The starting design is an 89-residue helical minibinder that lies against the strands of a cyclophilin-like domain-containing protein from Treponema. All structures and binding effects described here come from computation, not experiment.

Target sequence: MISFLNQPILQYSNEIRSAVLIVHGDKAYSYYFGKDAYENMIKDMQIDGTVLDVEWENNNTVKELKEELKQGEVTIRLSKYSDFEQVGELGKTYSSSDKRITAEAGDIMLYSGNKIVVFYGANTWEYTRIGKIKNLSKEEIKRLLSNSDVVLKIKME

Starting binder sequence: NIYESLLEIARRYIGDEEAREFLEEIAERILELLEEEGISAEEIVEDVRERFEEFVRESGRELSENDLRSFKMDVFLLIKRYRAERAAQ

The predicted pose of the binder on its target:
Amino acid sequence: MISFLNQPILQYSNEIRSAVLIVHGDKAYSYYFGKDAYENMIKDMQIDGTVLDVEWENNNTVKELKEELKQGEVTIRLSKYSDFEQVGELGKTYSSSDKRITAEAGDIMLYSGNKIVVFYGANTWEYTRIGKIKNLSKEEIKRLLSNSDVVLKIKME
Amino acid sequence: NIYESLLEIARRYIGDEEAREFLEEIAERILELLEEEGISAEEIVEDVRERFEEFVRESGRELSENDLRSFKMDVFLLIKRYRAERAAQ
């Protein structure tokens, strides 16, 4: 047992830091979870059960999204739109700093302040960047997103 | 209710009174489209978009390219949600 303290132990895909050890009645039980949490990197996003390793942008949109996620997991039905994107409603309007951007497969964008778009093809339009998928090739992204509507789940640690 | 949802969408682009007038104009048509067997969401969106663009033009305005694209996507997602809800009943 290394860390069971009041310190939350956070783990990232390339950094393993999170372990929870609890010494109370249910804390011996949590010792096993501490090891599992250490090896299970925090997964912020998945599509149809496929876990995505997303490099998040550092902007007000992402900051506001993270605040919303403190209230719980967000589930968004995405719909295929055109031959290059999956799009879904966020349910509220986020701050945006739209710029003309050529999006490509793996990009995740805010569109029109209230829509999330996950690209599997390319398009040039006014977007605010949310992030980029890092753990899938462009071919894998196309297979994941180009065949049917999908379900996006986003959560915080 | 899809009527109220479409009204809310239209309000994003035009004033409240104009949005109500637009909805009165298309209410019967959108019900027909939603009940048409085999019609795609894309086909419904195109019909609604054409009518919305004409409505706005008749009031002496034009939708920007950005507003038009945004409106189409709003309606598309509304239609997809409406159909998903009906399939679950």

Helix 4 makes nearly all of the binder's contacts. Near its beginning, Glu65, Asn66 and Arg69 meet the target's Trp125, with Arg69 also forming a salt bridge to target Glu85, and the backbone of Ser70 hydrogen-bonds to target Tyr111. In the middle, the binder's Met73, Phe76 and Leu77 cover a surface that includes the target's Tyr81, Val87 and Tyr111. Further salt bridges join binder Asp74, Lys80 and Arg81 to target Lys115, Asp149 and Glu89, respectively. From helix 1, the binder's Arg12 approaches target Lys115, which is also positive.

Each step makes one or more swaps in the binder and is compared with the reference, the best design up to that point.

## Step 1: Asn66His

Asn66His is predicted to leave binding essentially unchanged. The asparagine, early in helix 4, hydrogen-bonds to the target's Trp125, whereas the histidine rests against that residue. Ring contact may make up for the lost bond, or neither interaction may matter much. The starting design remains the reference.

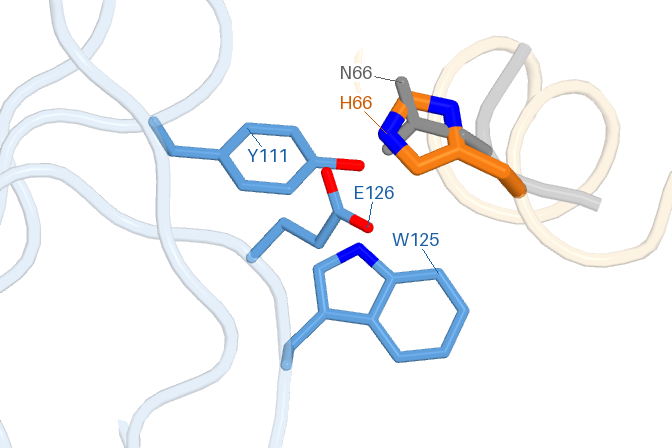
Asn66His beside target Tyr111, Trp125 and Glu126, with the old side chain in gray, the new one in orange and target residues in blue. Dashes in these pictures mark polar contacts in a single prediction; the text counts only contacts that most of the models share.

## Step 2: Met73Ile

Met73Ile is predicted to improve binding. In the middle of helix 4, methionine touches the target's Tyr81, Val87, Tyr111 and Lys115, and isoleucine keeps these contacts except, in this model, Val87. Added contact therefore does not explain the gain. A shorter, branched side chain may fit this largely nonpolar site while giving up less freedom of movement than flexible methionine. The swap enters the reference.

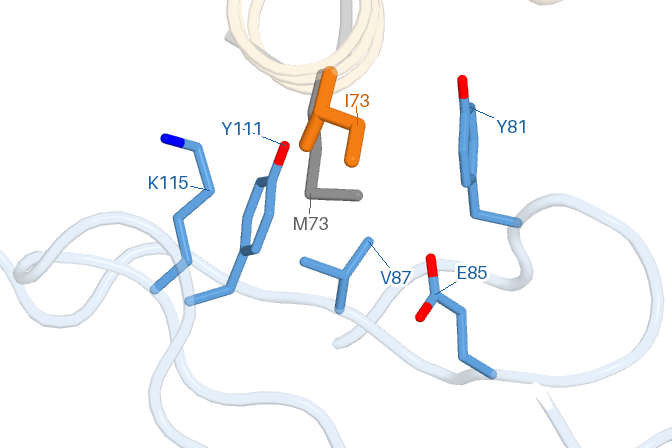
Met73Ile among target Tyr81, Glu85, Val87, Tyr111 and Lys115.

## Step 3: Phe76Glu

The predicted effect of Phe76Glu is negative. The phenylalanine ring spans the target's Ser79, Lys80 and Tyr81, but glutamate reaches only Tyr81, and the binder's Leu77 loses touch with target Lys115. New polar contacts elsewhere, including a salt bridge from binder Arg12 to target Glu89, do not make up the difference. This stretch of strand appears to prefer a broad nonpolar face to a carboxylate. Phe76 stays.

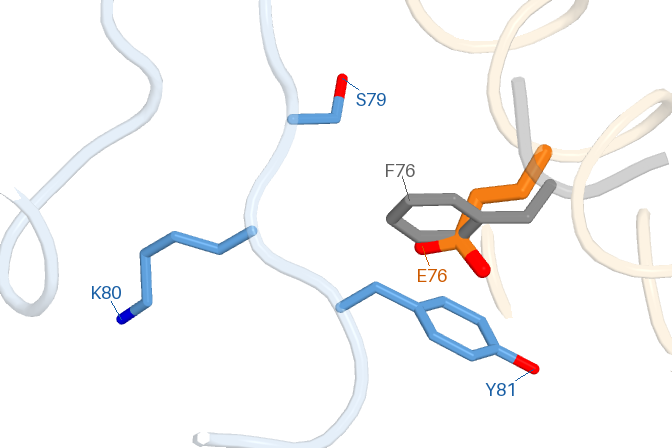
Phe76Glu next to target Ser79, Lys80 and Tyr81.

## Step 4: Ile73Leu + Leu77Phe

Ile73Leu + Leu77Phe brings a large predicted loss. Leu73 still meets the target's Tyr81, Tyr111 and Lys115, and Phe77, like the leucine before it, covers target Val87, Gly88, Glu89 and Lys115. Elsewhere, binder Lys80 leaves target Ser79 and binder Glu42 reaches target Tyr81. The contacts explain little, although altered side-chain shapes could seat the helix less well. Neither swap can be blamed separately, and both are dropped.

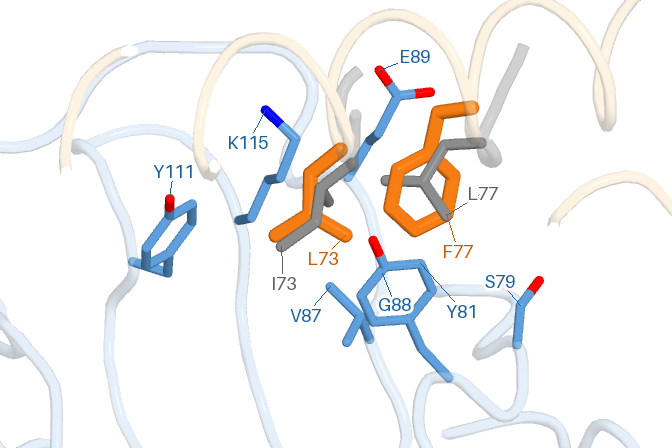
Ile73Leu + Leu77Phe with target Ser79, Tyr81, Val87, Gly88, Glu89, Tyr111 and Lys115.

## Step 5: Glu65Pro + Ala84Arg

Together, Glu65Pro + Ala84Arg are predicted to strengthen binding. At the start of helix 4, proline only grazes the target's Trp125, against which the glutamate had rested. Toward the other end, Arg84 reaches the target's Arg77, where alanine had made no lasting contact. Binder Arg69 also gains a hydrogen bond to target Tyr111.

Proline is often well suited to the first turn of a helix, and arginines can lie against each other despite their shared charge. Either effect could contribute, and the step does not separate them. Both swaps join Ile73 in the reference.

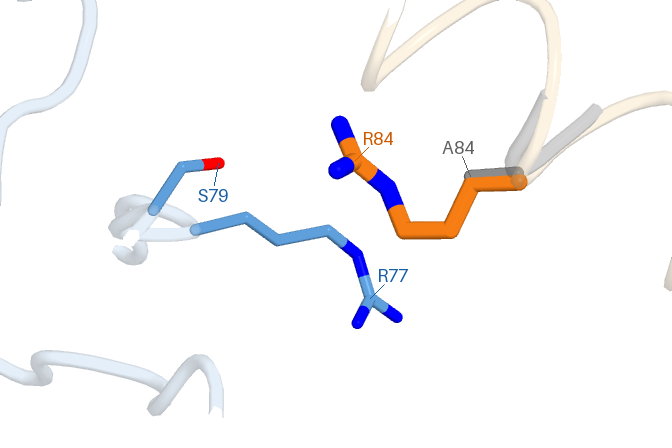
Ala84Arg near target Arg77 and Ser79.

## Step 6: Glu54Ala + Asn66His

No appreciable change is predicted for Glu54Ala + Asn66His. Position 54, in helix 3, stays clear of the target with either side chain. His66 trades the hydrogen bond to target Trp125 for contact with Trp125 and Glu126, while binder Arg69 loses its bond to target Tyr111. As in step 1, histidine seems tolerated without offering an advantage. The reference is unchanged.

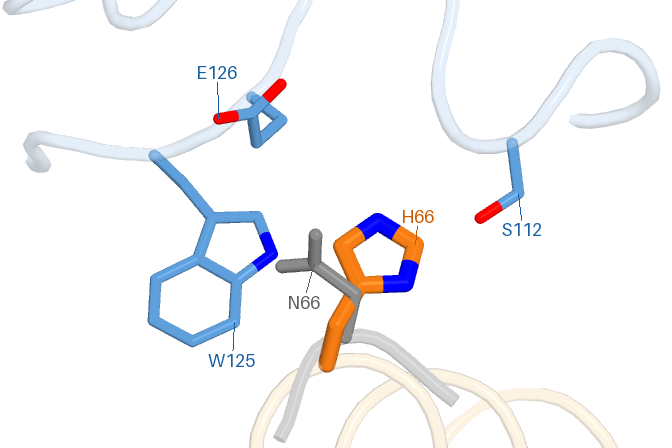
Asn66His with target Ser112, Trp125 and Glu126.

## Step 7: Val56Ala

Val56Ala has a neutral predicted effect. Neither valine nor alanine at this helix 3 position makes sustained contact with the target, so trimming the side chain removes nothing from the interface. The swap is not kept.

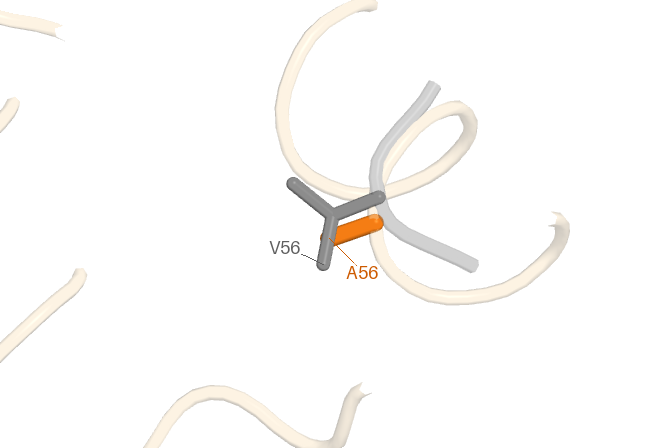
Val56Ala, with no target residue near enough to be drawn.

## Step 8: Glu58Arg

With Glu58Arg, predicted binding stays about the same. The swap reverses a charge on helix 3, but neither residue engages the target, which is probably too distant for the sign to matter. The reference keeps Glu58.

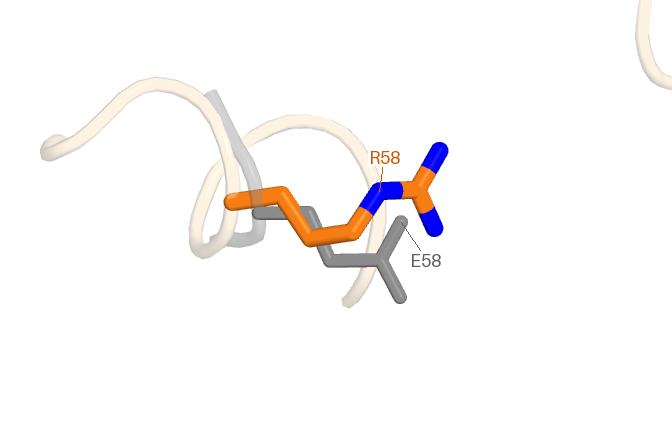
Glu58Arg, shown without target residues because none lies nearby.

## Step 9: Arg12Tyr + Asp74Gly

Arg12Tyr + Asp74Gly is predicted to impair binding. Tyr12 makes no lasting contact, so the positive charge that the binder held near target Lys115 is gone. Gly74 only brushes target Glu89 and Lys115, giving up the aspartate's salt bridge to Lys115 along with its proximity to the negative Glu89.

The lost bridge may outweigh any relief from repulsion, and glycine also tends to destabilize a helix. A contribution from Tyr12 cannot be excluded. Neither swap is carried forward.

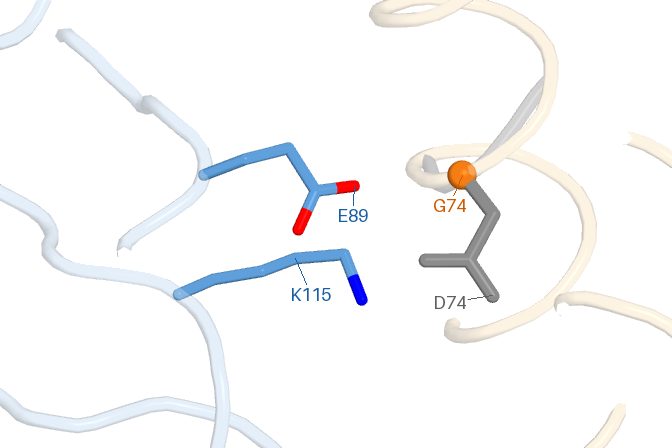
Asp74Gly facing target Glu89 and Lys115.

## Step 10: Arg12Tyr + Phe76Val

Arg12Tyr + Phe76Val is predicted to weaken binding greatly. Tyr12 again stays off the target. Val76 keeps contact with target Tyr81 but loses the phenylalanine's side-chain contacts with Ser79 and Lys80, as glutamate did in step 3. New hydrogen bonds, such as that from binder Asn66 to target Tyr111, do not compensate. Nonpolar character alone seems insufficient at position 76, although Tyr12 may share in the loss. The pair is discarded.

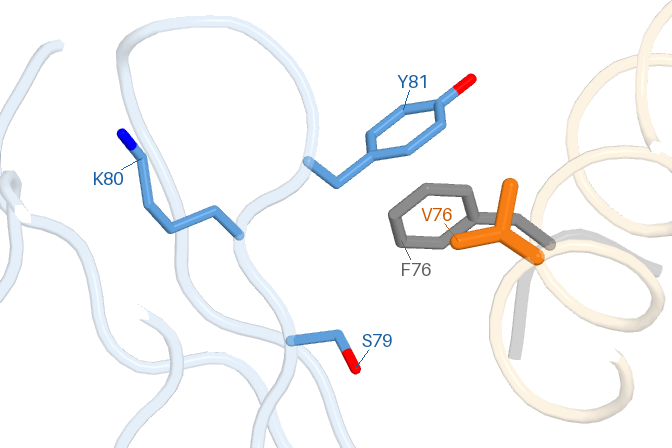
Phe76Val beside target Ser79, Lys80 and Tyr81.

## Step 11: Ser70Ala

Ser70Ala yields neither a predicted gain nor a predicted loss. Alanine gives up the serine's hydrogen bond to target Ser112 and its close fit against target Tyr111, but preserves the backbone hydrogen bond to Tyr111. The hydroxyl thus appears dispensable, perhaps because water can satisfy these polar groups just as well. Ser70 remains in the reference.

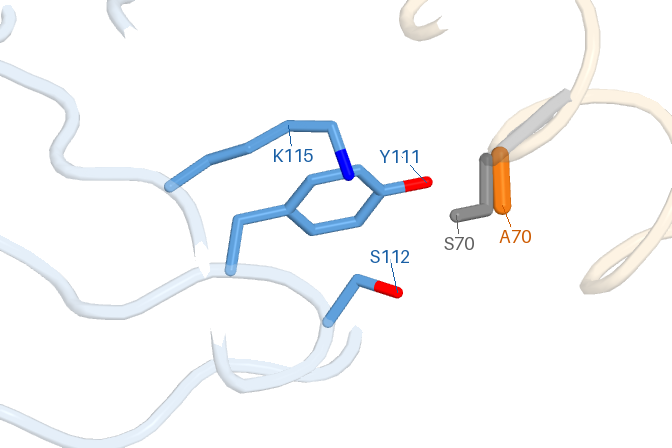
Ser70Ala near target Tyr111, Ser112 and Lys115.

## Step 12: Leu77Glu + Arg84Lys

The predicted effect of Leu77Glu + Arg84Lys is strongly negative. In the reference, the binder's Leu77 covers target Val87, Gly88, Glu89 and Lys115, and its Arg84 lies along target Arg77. The variant cannot be placed reliably on the target, so its contacts are unknown. Forcing a carboxylate against Val87 and beside Glu89 is a plausible cause, while the Arg84Lys swap conserves charge but is not tested alone. Both are rejected.

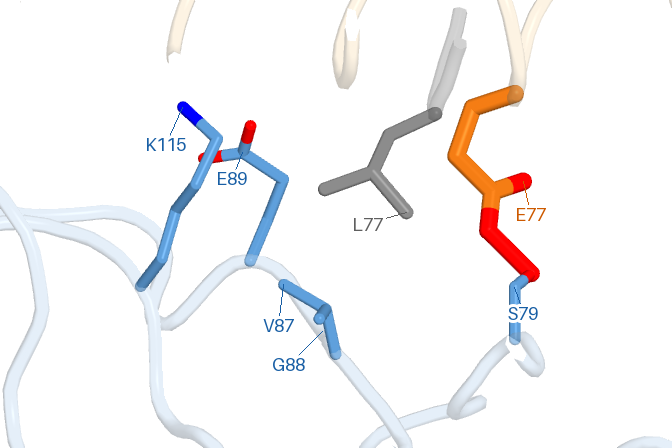
Leu77Glu with target Ser79, Val87, Gly88, Glu89 and Lys115.

## Step 13: Ile73Tyr + Leu77Met

A large predicted loss follows Ile73Tyr + Leu77Met. Tyr73 adds a hydrogen bond to target Glu85 but lacks the contact with Val87 that isoleucine makes in the current reference, and Met77 no longer reaches target Lys115. The binder's Arg69 and Ser70 lose their side-chain hydrogen bonds to target Tyr111 and Ser112, while its Arg81 gains a salt bridge to target Glu89. These scattered changes suggest that the helix shifts, possibly to accommodate the bulky ring, though either swap could be responsible. The reference stands.

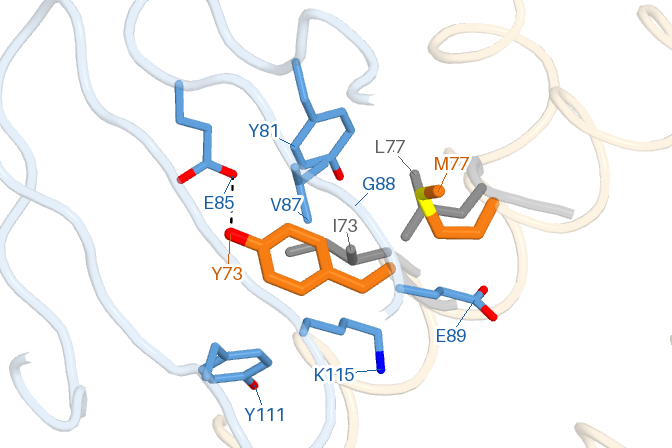
Ile73Tyr + Leu77Met among target Tyr81, Glu85, Val87, Gly88, Glu89, Tyr111 and Lys115.

## Step 14: Arg69Tyr + Leu77Ile

Arg69Tyr + Leu77Ile is predicted to weaken binding. Tyr69 stays against the target's Tyr111 and Trp125 but loses the arginine's salt bridge to Glu85 and hydrogen bond to Tyr111. Ile77 touches the same target residues as leucine, while the binder's Ile73 comes away from target Tyr111. The loss could arise from the missing polar bonds, or from a poorer fit of the ring or the isoleucine. Neither swap is retained.

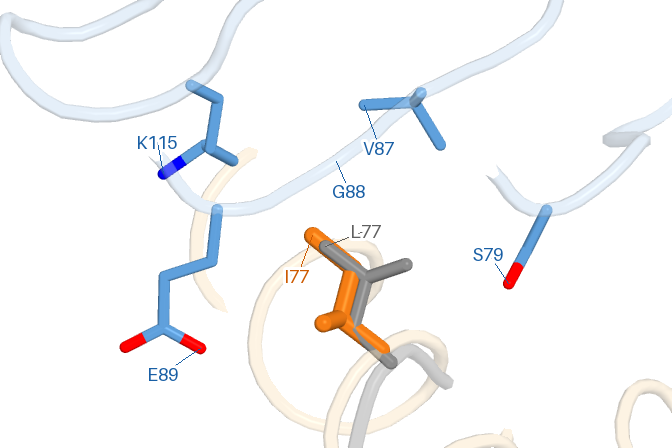
Leu77Ile next to target Ser79, Val87, Gly88, Glu89 and Lys115.

## Step 15: Pro65Ala + Phe76Leu

For Pro65Ala + Phe76Leu, the predicted effect is negative. Alanine, like proline, makes only glancing contact with target Trp125. Leu76 retains target Tyr81 but misses Ser79 and Lys80. Binder Arg69 moves its hydrogen bond from target Tyr111 to Tyr127, and binder Ser70 loses its bond to target Ser112. The reduced coverage at position 76 matches that seen with glutamate and valine, making it a likely cause, although removing the proline may also matter. Pro65 and Phe76 stay.

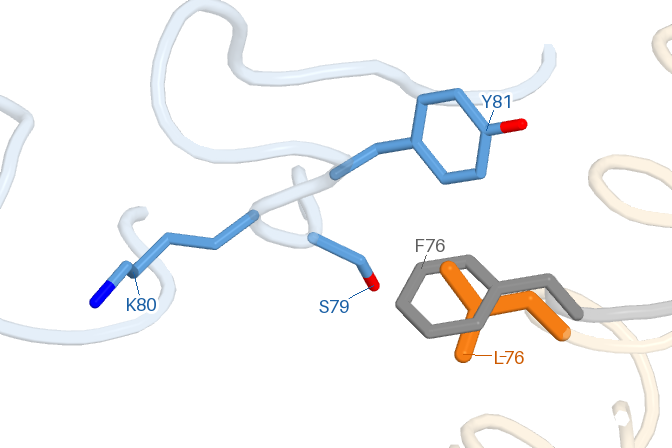
Phe76Leu alongside target Ser79, Lys80 and Tyr81.

## Step 16: Arg69Ala

Arg69Ala is predicted to make little difference to binding. Alanine keeps contact with target Trp125 but loses the salt bridge to Glu85 and all of the arginine's interactions with Tyr111, which gains a backbone hydrogen bond from binder Asn66. The arginine's polar bonds apparently give little net benefit. The loss in step 14 is therefore more likely due to the tyrosine itself or to Leu77Ile. The reference keeps Arg69.

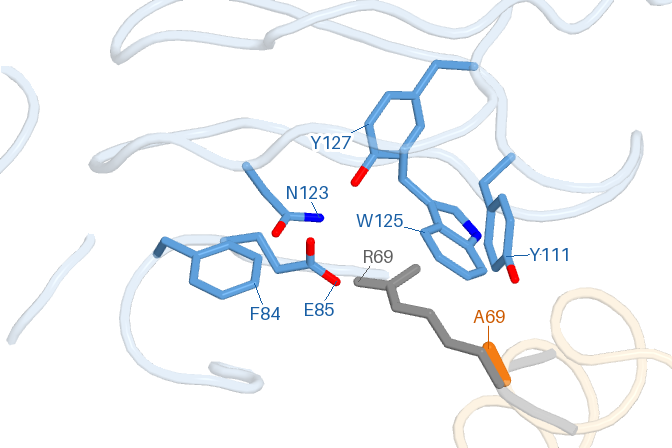
Arg69Ala with target Phe84, Glu85, Tyr111, Asn123, Trp125 and Tyr127.

## Step 17: Pro65Leu + Leu77Asp

Pro65Leu + Leu77Asp is predicted to impair binding severely. The proline had only skimmed target Trp125, whereas the leucine had covered target Val87, Gly88, Glu89 and Lys115. No dependable bound arrangement emerges for the variant. The resemblance to step 12 suggests that an acid is poorly tolerated at binder position 77, although each case includes a second swap. The pair is not adopted.

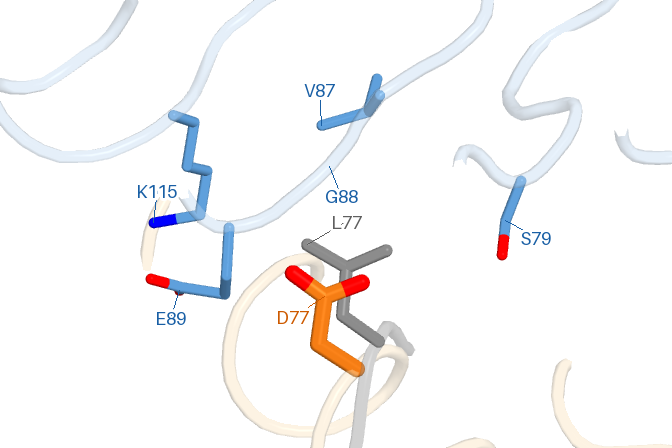
Leu77Asp near target Ser79, Val87, Gly88, Glu89 and Lys115.

## The final design and what the target favors

The best design overall is the reference from step 5, carrying Glu65Pro + Met73Ile + Ala84Arg. It is predicted to bind far better than the starting design, and its interface is modelled with confidence.

Final binder sequence: NIYESLLEIARRYIGDEEAREFLEEIAERILELLEEEGISAEEIVEDVRERFEEFVRESGRELSPNDLRSFKIDVFLLIKRYRRERAAQ

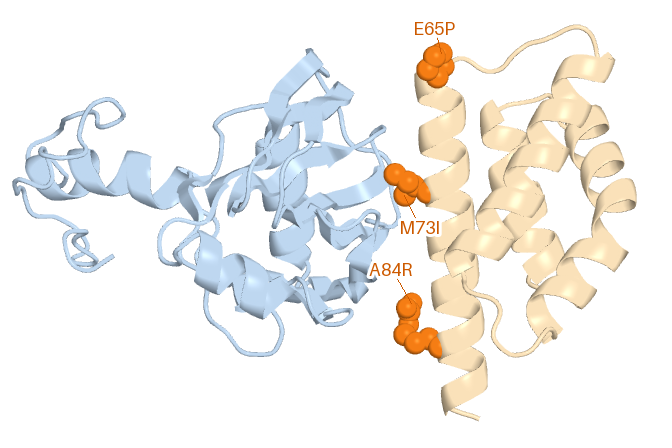
The whole final complex, with the target in pale blue, the binder in pale orange and the side chains that differ from the start as orange spheres.

The predictions favor an interface carried by binder positions 73, 76 and 77, each with a nonpolar side chain of a particular shape. Isoleucine is preferred to methionine at 73, against the target's Tyr81, Val87, Tyr111 and Lys115. Phenylalanine at 76 spans target Ser79 to Tyr81, which none of its replacements does. Leucine suits 77, over target Val87 to Glu89: every variant replacing it has weaker predicted binding, though always with a second swap present.

Around this core, the predictions favor binder Pro65 and Arg84 as a pair, and support keeping Asp74 opposite target Lys115, with the caveat that it is only changed together with Arg12. Binder positions 66, 69 and 70 are more permissive, accepting histidine, alanine and alanine, respectively, and the tested changes in helix 3 have little effect. The changes to avoid are acids at 76 or 77, smaller side chains at 76, and bulky rings at 73 or 77, even where they bring a new hydrogen bond.